Nanobody mutations at the surface of a Thermococcus PIN family protein

The target is a putative PIN family toxin from a toxin-antitoxin system of an unclassified Thermococcus, and the sequence may cover only one domain. The site is a mostly helical surface with both hydrophobic and polar side chains. The binder is a 123-residue nanobody.

Target sequence: MPKLKVVLDTSILISALKSRDVKRSPSWKILSLLSEDKLVNYGSKETIEEMKETLAIVGLLVGKPEKAKAIYHLVLNHTKRVSPRVQFEEDRELVKLVGHADDLTSSPP

Starting nanobody: QLQLVETGGGLVKPGGSLRLSCVVSGFTVSTSAIAWVRQAPGKELEWVSTINGRDGFRYYEDSVRGRFTISTDNAKNTLYLQMSSLKPEDTAVYYCARASPDGLFGTDGLDPWGQGTQVTVSS

Computed backbone of the complex, before any changes:
């Protein structure tokens, strides 16, 4: 069963972190698919570390540091690291996912 | 008293399937991180998969990804490992164990442990 190959933007992770209702969050649904191994994420060592730092900072700011850590660990477990050569070949099948819609809908009421 | 009891092991041919069960008592699977680990004869303990009950997130060691599925039945306080496309190198004693929230990907900090169930994959 082929997995969908994606490049997750940090905005999706931040949107999932801020979500109040996980059952209605598109960003959280993406994390669930990742958890179910229906998606595989691709990222460099540098982008993964930047993602870790951003999740840690935002997690503290919104009072959810443990949720931020959980999101980071999930992404780390389901991410394949890419080198410059491998990244070039993988670009043909990658789908970039961005959390713009969930960010807009997750604004406080 | 905290207890985990594994069942479902057995002898299976390569390419076959088994489902392991881990019945938990003394603590709740839905609020815990619980791992499957395994040890082949003469080898070190190897982490296989973890589920964190609080968020439902599932984690897999690369060699089992796509072949093994971890899950829970919260009503029965039971953890499962569905194994498919089994290979001779999957032969091991399989344990379930409670993991710390910070130790999701390894064999450190596992307490308590089950007694184990033998899985043998052989022609």
């Amino acid at each position: 069963m082929p997995k969908l190959k994606v490049v997750l933007d940090t905005s999706i992770l931040i949107s999932a972190l801020k979500s109040r209702d996980v059952k209605r969050s598109p960003s959280w649904k993406i994390l669930s698919l990742l958890s179910e191994d229906k998606l595989v994420n691709y990222g460099s060592k540098e982008t993964i570390e930047e993602m870790k730092e951003t999740l840690a900072i935002v997690g503290l700011l919104v009072g959810k540091p443990e949720k931020a850590k959980a999101i980071y660990h999930l992404v780390l477990n389901h991410t394949k690291r890419v080198s410059p050569r491998v990244q070039f070949e993988e670009d043909r099948e990658l789908v970039k996912l961005v959390g713009h819609a969930d960010d807009l809908t997750s604004s406080p009421p | 008293q905290l207890q985990l009891v594994e069942t479902g092991g057995g002898l299976v041919k390569p390419g076959g399937s088994l489902r392991l069960s881990c019945v938990v008592s003394g603590f709740t699977v839905s609020t815990s991180a619980i791992a499957w680990v395994r040890q082949a004869p003469g080898k070190e303990l190897e982490w296989v998969s973890t589920i964190n009950g609080r968020d439902g997130f599932r984690y897999y060691e690369d060699s089992v990804r796509g072949r093994f599925t971890i899950s829970t039945d919260n009503a029965k306080n039971t953890l499962y490992l569905q194994m498919s496309s089994l290979k001779p190198e999957d032969t091991a004693v399989y344990y379930c164990a409670r993991a710390s929230p910070d130790g999701l990907f390894g064999t450190d900090g596992l307490d308590p442990w089950g007694q184990g169930t033998q899985v043998t994959v052989s022609s």

All structures and outcomes here are computed, and none is measured in a laboratory.

At the start, the binder's CDR2 loop rests Phe57 against target Trp28, Leu31, Ala70 and Leu74, while its CDR3 loop meets target Lys69, His73 and Asn77. Each variant is made from, and compared with, the best design so far, called the reference.

Is there reason to worry about binding with p.Phe105Leu?

Prediction: No, it should enhance binding, and it becomes the reference. In CDR3, leucine lies against target His73 and Asn77 as phenylalanine does, and binder Tyr59 gains a hydrogen bond to the backbone of target Ala70. The smaller side chain may let the loops settle more snugly.

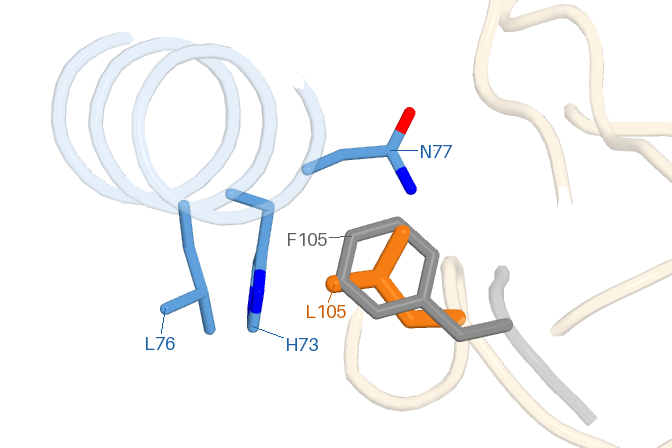
Close-up of p.Phe105Leu, with the old side chain gray, the new one orange, and target His73, Leu76 and Asn77 blue. Each close-up shows one of several predicted models, with close polar atoms joined by dashes; the discussion ignores those that don't recur across predictions.

Is p.Phe57Trp an upgrade over the reference?

Prediction: No, it is a large downgrade. Binder Phe57 nestles among target Trp28, Leu31, Ala70, Ile71 and Leu74, but with tryptophan the nanobody cannot be placed reliably. The double ring is probably too bulky for this hydrophobic patch.

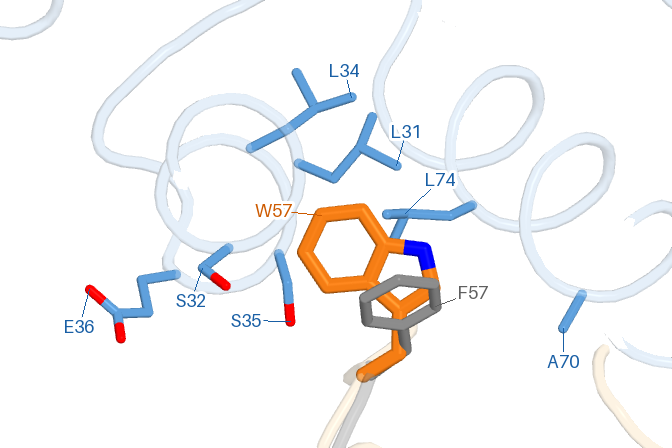
Variant p.Phe57Trp laid onto the reference pose, near target Leu31, Ser35, Ala70 and Leu74.

Should p.Asp102Gly bind the target worse than the reference does?

Prediction: Yes, it is expected to bind far worse. Asp102 in the binder's CDR3 forms a salt bridge with target Lys69, and glycine leaves no convincing complex. Lost charge, a floppier loop or both could be responsible.

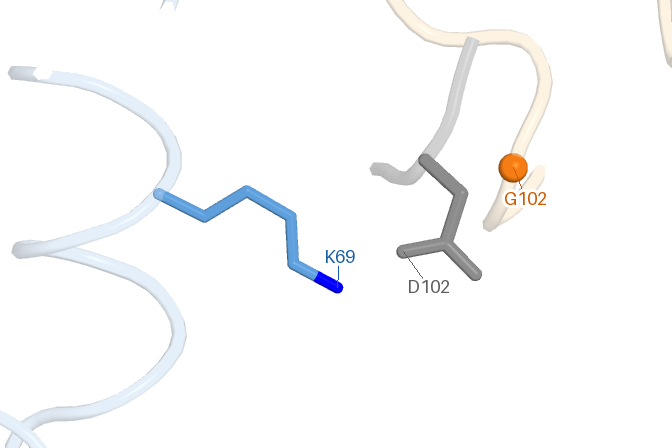
Variant p.Asp102Gly laid onto the reference pose, beside target Lys69.

What does p.Leu105Ser do to the strength of the complex?

Prediction: It greatly weakens the modelled complex. Leucine leans on target His73 and Asn77, whereas serine leaves the docking uncertain. A short polar side chain presumably cannot supply that packing.

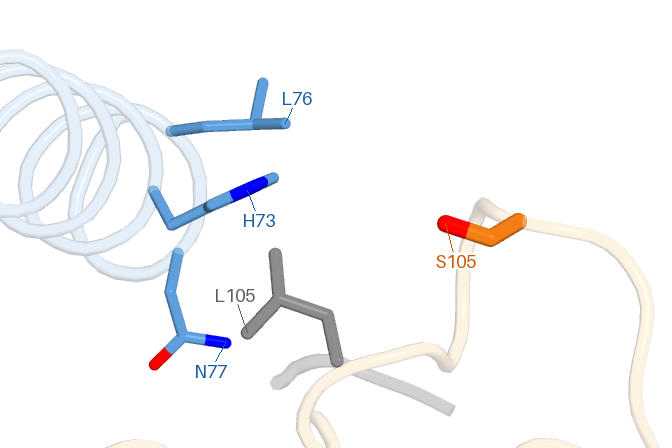
Variant p.Leu105Ser laid onto the reference pose, with target His73, Leu76 and Asn77.

Is binding preserved in p.Gly103Asn?

Prediction: It should be preserved and improved, and the mutation is carried forward. This CDR3 glycine has no consistent target contact, and asparagine only grazes target His73. Meanwhile, binder Phe57 loses touch with target Ala70 and Ile71. These contacts do not explain the gain.

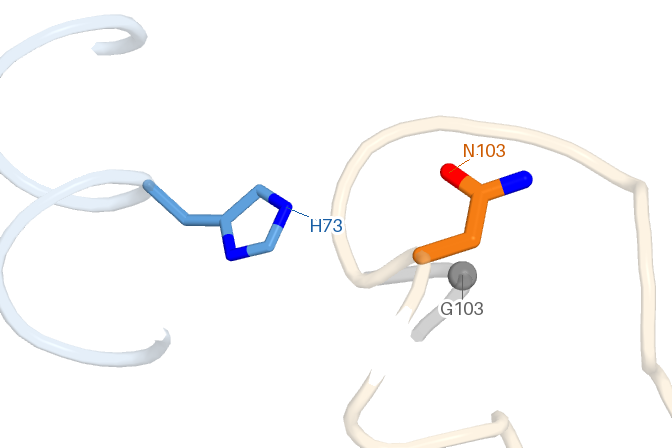
Close-up of p.Gly103Asn with target His73.

Does p.Phe57Asn weaken or strengthen the association?

Prediction: It weakens the computed association sharply. The reference's Phe57 still sits against target Trp28, Leu31 and Leu74, while the variant finds no dependable placement. A small amide is likely a poor partner for these nonpolar residues.

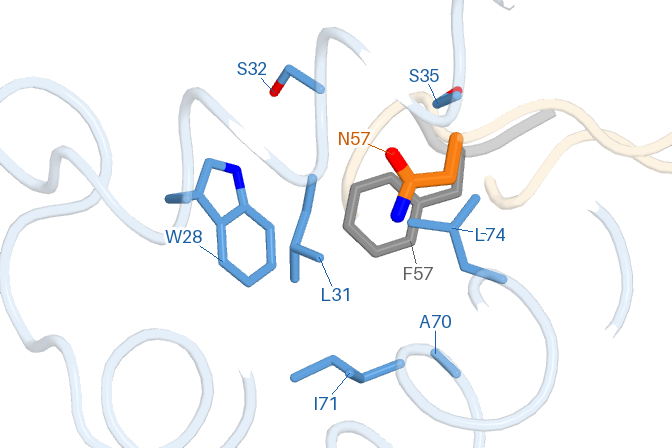
Variant p.Phe57Asn laid onto the reference pose, near target Trp28, Leu31 and Leu74.

Is p.Phe57Lys a cause for concern?

Prediction: Yes, binding is predicted to worsen greatly. The ring that meets target Trp28, Leu31 and Leu74 is gone, and no credible arrangement emerges. Burying a charge there is probably costly.

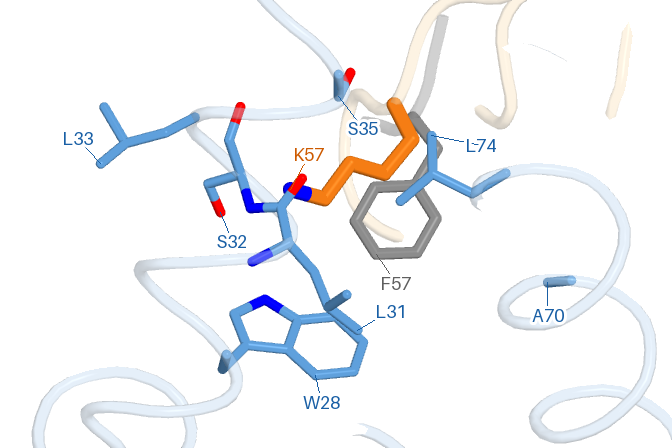
Variant p.Phe57Lys laid onto the reference pose, near target Trp28, Leu31 and Leu74.

Does p.Gly56Val improve on the reference?

Prediction: No, it is a steep step down. Gly56 in the binder's CDR2 only brushes target Ser35, yet valine leaves the binding mode unresolved. The loop may need a backbone shape that glycine adopts easily and branched valine resists.

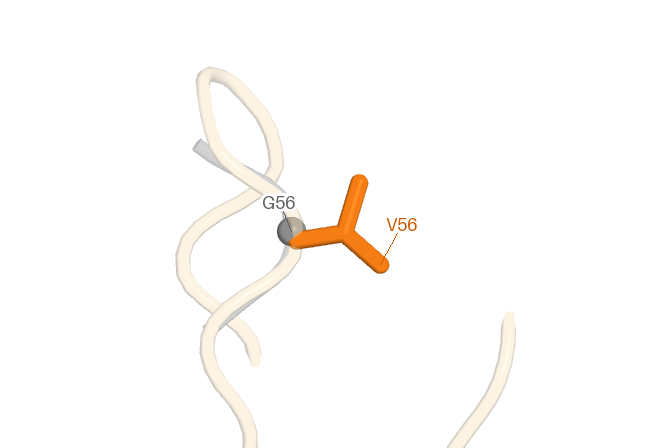
Variant p.Gly56Val laid onto the reference pose, with no target residue close enough to draw.

Would p.Arg58Tyr bind less well than the reference?

Prediction: Yes, far weaker binding is expected. Arg58 in the binder's CDR2 hydrogen-bonds through its backbone to target Ser35 and His78, and the variant has no trustworthy placement. Tyrosine offers the same backbone groups, so the contacts alone do not explain this.

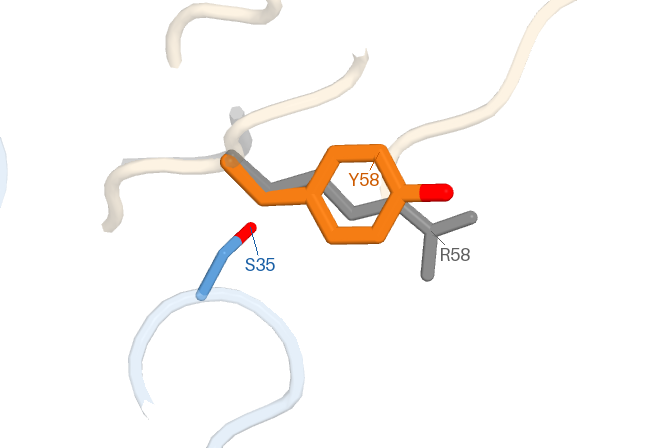
Variant p.Arg58Tyr laid onto the reference pose, beside target Ser35.

How does p.Leu105Phe affect the strength of the complex?

Prediction: It weakens the modelled complex greatly. Leucine now touches target His73, Leu76 and Asn77. With phenylalanine the nanobody docks differently, putting the ring against target Lys52, Ala56, Ala68, Lys69 and Tyr72. Since the starting design accommodates Phe105 at the original site, the ring may be harder to fit once binder Asn103 is present.

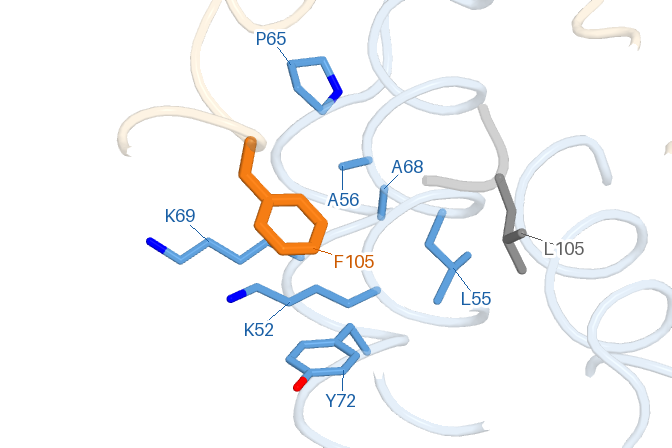
Variant p.Leu105Phe with the reference laid onto its pose, near target Lys52, Ala56, Lys69 and Tyr72.

Does binding hold up in p.Leu104Ile?

Prediction: No, it is expected to fall a long way. Leu104 in the binder's CDR3 rests on target Ala70 and His73, but isoleucine keeps no stable contact, and binder Leu105 loses target Leu76. Branching nearer the backbone may shorten the reach or shift the loop.

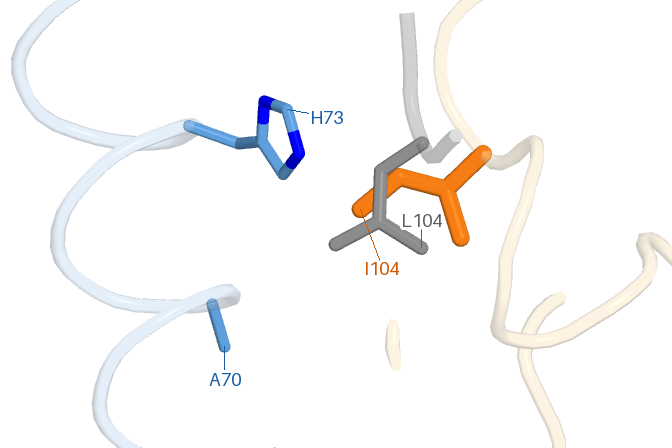
Close-up of p.Leu104Ile with target Ala70 and His73.

Does p.Leu104Ser loosen or tighten the association?

Prediction: It loosens the computed association severely. With serine replacing the leucine that meets target Ala70 and His73, no reliable complex forms. Taken with isoleucine, this suggests that both shape and hydrophobic surface matter.

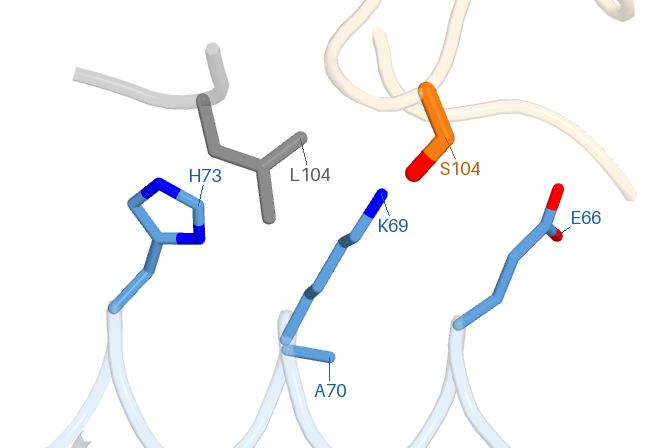
Variant p.Leu104Ser laid onto the reference pose, near target Glu66, Lys69, Ala70 and His73.

Should p.Tyr59His raise any worry about binding?

Prediction: Yes, binding is predicted to be far worse. Tyr59 in the binder's CDR2 lies against target His73, Leu74 and Asn77 and hydrogen-bonds to the backbone of target Ala70. Histidine leaves the docking in doubt, perhaps because its smaller, more polar ring packs poorly here.

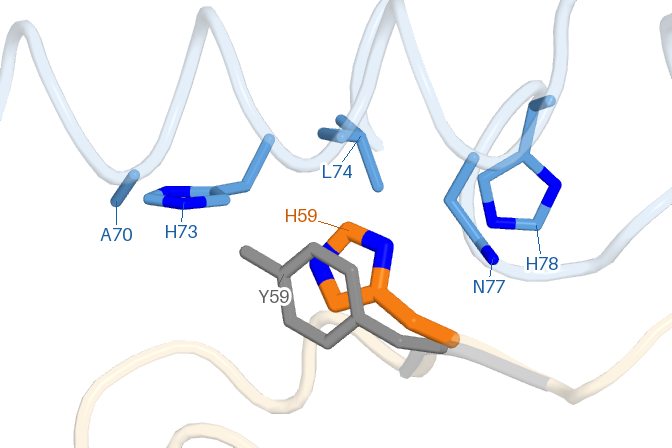
Variant p.Tyr59His laid onto the reference pose, near target Ala70, His73, Leu74 and Asn77.

Is p.Asp55Tyr an upgrade over the reference?

Prediction: Yes, it is an upgrade, and it becomes the reference. At this CDR2 position aspartate touches target Trp28, while tyrosine also reaches target Lys67 and Ala70. Binder Phe57 regains target Ala70 and Ile71 as well. The aromatic ring plausibly covers the edge of the hydrophobic patch better than a short, charged side chain.

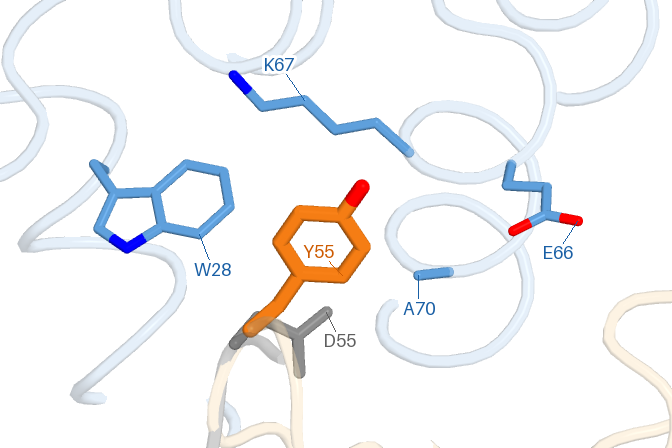
Close-up of p.Asp55Tyr with target Trp28, Glu66, Lys67 and Ala70.

With binder Tyr55 in place, should p.Leu105Phe bind worse than the reference?

Prediction: Yes, it is expected to bind far worse. The nanobody again shifts, exchanging leucine's contacts with target His73, Leu76 and Asn77 for phenylalanine's with target Lys52, Leu55, Ala56, Ala68, Lys69 and Tyr72. A side chain with more neighbours need not make a better interface.

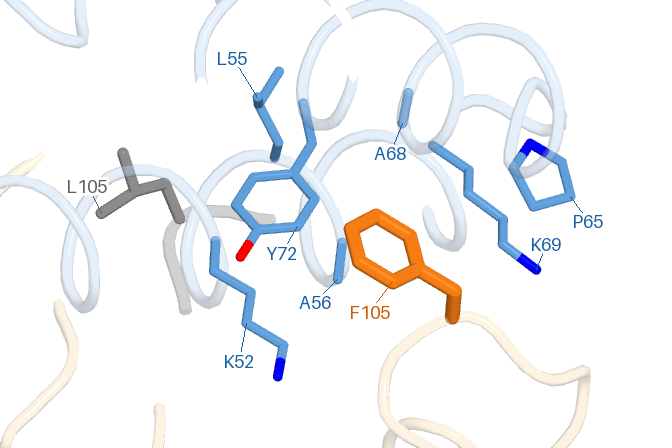
Variant p.Leu105Phe with the reference laid onto its pose, near target Lys52, Leu55, Ala68 and Tyr72.

What does p.Phe57Lys do to the complex in this background?

Prediction: It weakens the modelled complex. Phenylalanine contacts target Trp28, Leu31, Ala70, Ile71 and Leu74. In a different docking arrangement, lysine forms a salt bridge with target Asp9 and rests against target Glu50. These acidic partners apparently do not make up for the original interface.

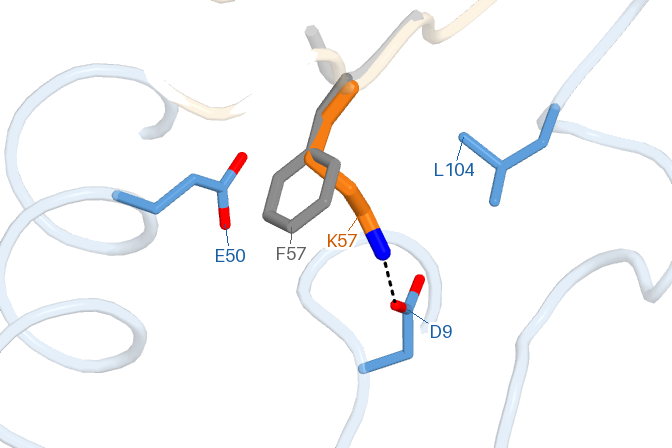
Variant p.Phe57Lys with the reference laid onto its pose, near target Asp9 and Glu50.

Is binding maintained in p.Arg58Thr?

Prediction: No, it is expected to be greatly reduced. The nanobody sits differently, the backbone hydrogen bonds to target Ser35 and His78 disappear, and threonine has no lasting target contact. Given the tyrosine result too, arginine may support the shape of CDR2 indirectly.

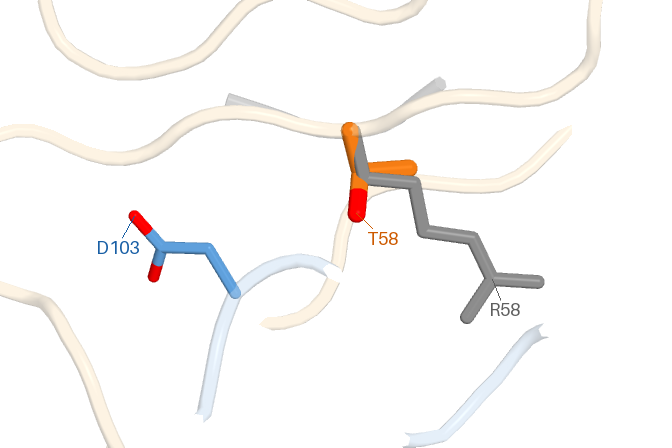
Variant p.Arg58Thr with the reference laid onto its pose, beside target Asp103.

Does p.Tyr59Leu weaken or strengthen the association?

Prediction: It does neither to any clear degree, so the reference stays. Leucine keeps the packing against target His73, Leu74 and Asn77 but lacks the hydrogen bond to target Ala70. Hydrophobic packing thus seems more important than that bond. The histidine result fits this reading, although it comes from a reference without Tyr55.

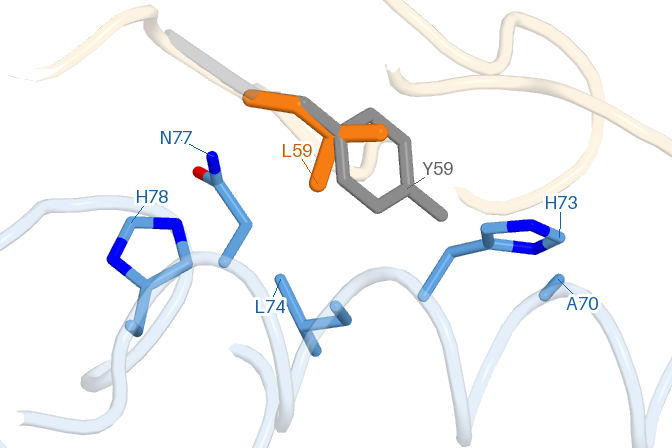
Close-up of p.Tyr59Leu with target Ala70, His73, Leu74 and Asn77.

The best design overall is p.Asp55Tyr/p.Gly103Asn/p.Phe105Leu. It is predicted to bind far better than the starting nanobody, and its interface is modelled with confidence.

Final nanobody: QLQLVETGGGLVKPGGSLRLSCVVSGFTVSTSAIAWVRQAPGKELEWVSTINGRYGFRYYEDSVRGRFTISTDNAKNTLYLQMSSLKPEDTAVYYCARASPDNLLGTDGLDPWGQGTQVTVSS

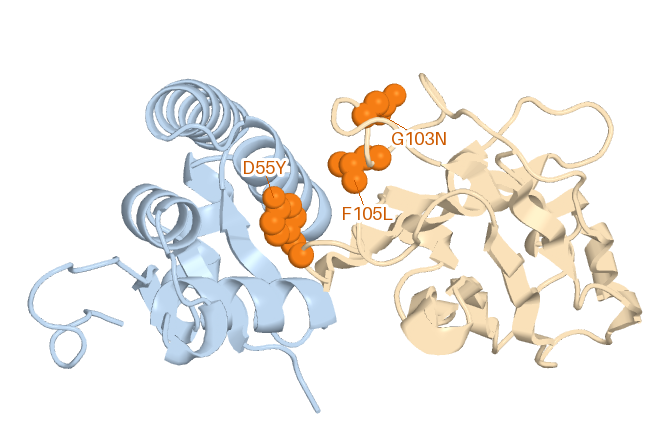
The whole final complex, with the target pale blue, the binder pale orange and the side chains that differ from the start as orange spheres.

In the binder's CDR2, the predictions favor aromatic cover for the patch around target Trp28, Ala70 and Leu74, with tyrosine at position 55 and phenylalanine at 57. Position 59 accepts tyrosine or leucine against target His73, Leu74 and Asn77. Binder Gly56 and Arg58 are best retained: in the final model both hydrogen-bond through the backbone to target Ser35, and Arg58 also to target His78.

In CDR3, they favor aspartate at 102 opposite target Lys69, leucine at 104 against target His73, and leucine at 105 against target His73, Leu76 and Asn77. Asparagine is preferred to glycine at 103, for reasons that remain unclear. The framework contributes too, with binder Tyr60 hydrogen-bonding to target Asn77 and binder Arg65 forming a salt bridge with target Asp37, though no variant tests either.

The predictions disfavor bulkier, polar or charged replacements for binder Phe57, valine at 56, tyrosine or threonine at 58, histidine at 59, glycine at 102, and serine at 104 or 105. Even the hydrophobic swaps to isoleucine at 104 and phenylalanine at 105 fare poorly, so this target appears to want side chains matched in shape as well as in chemistry.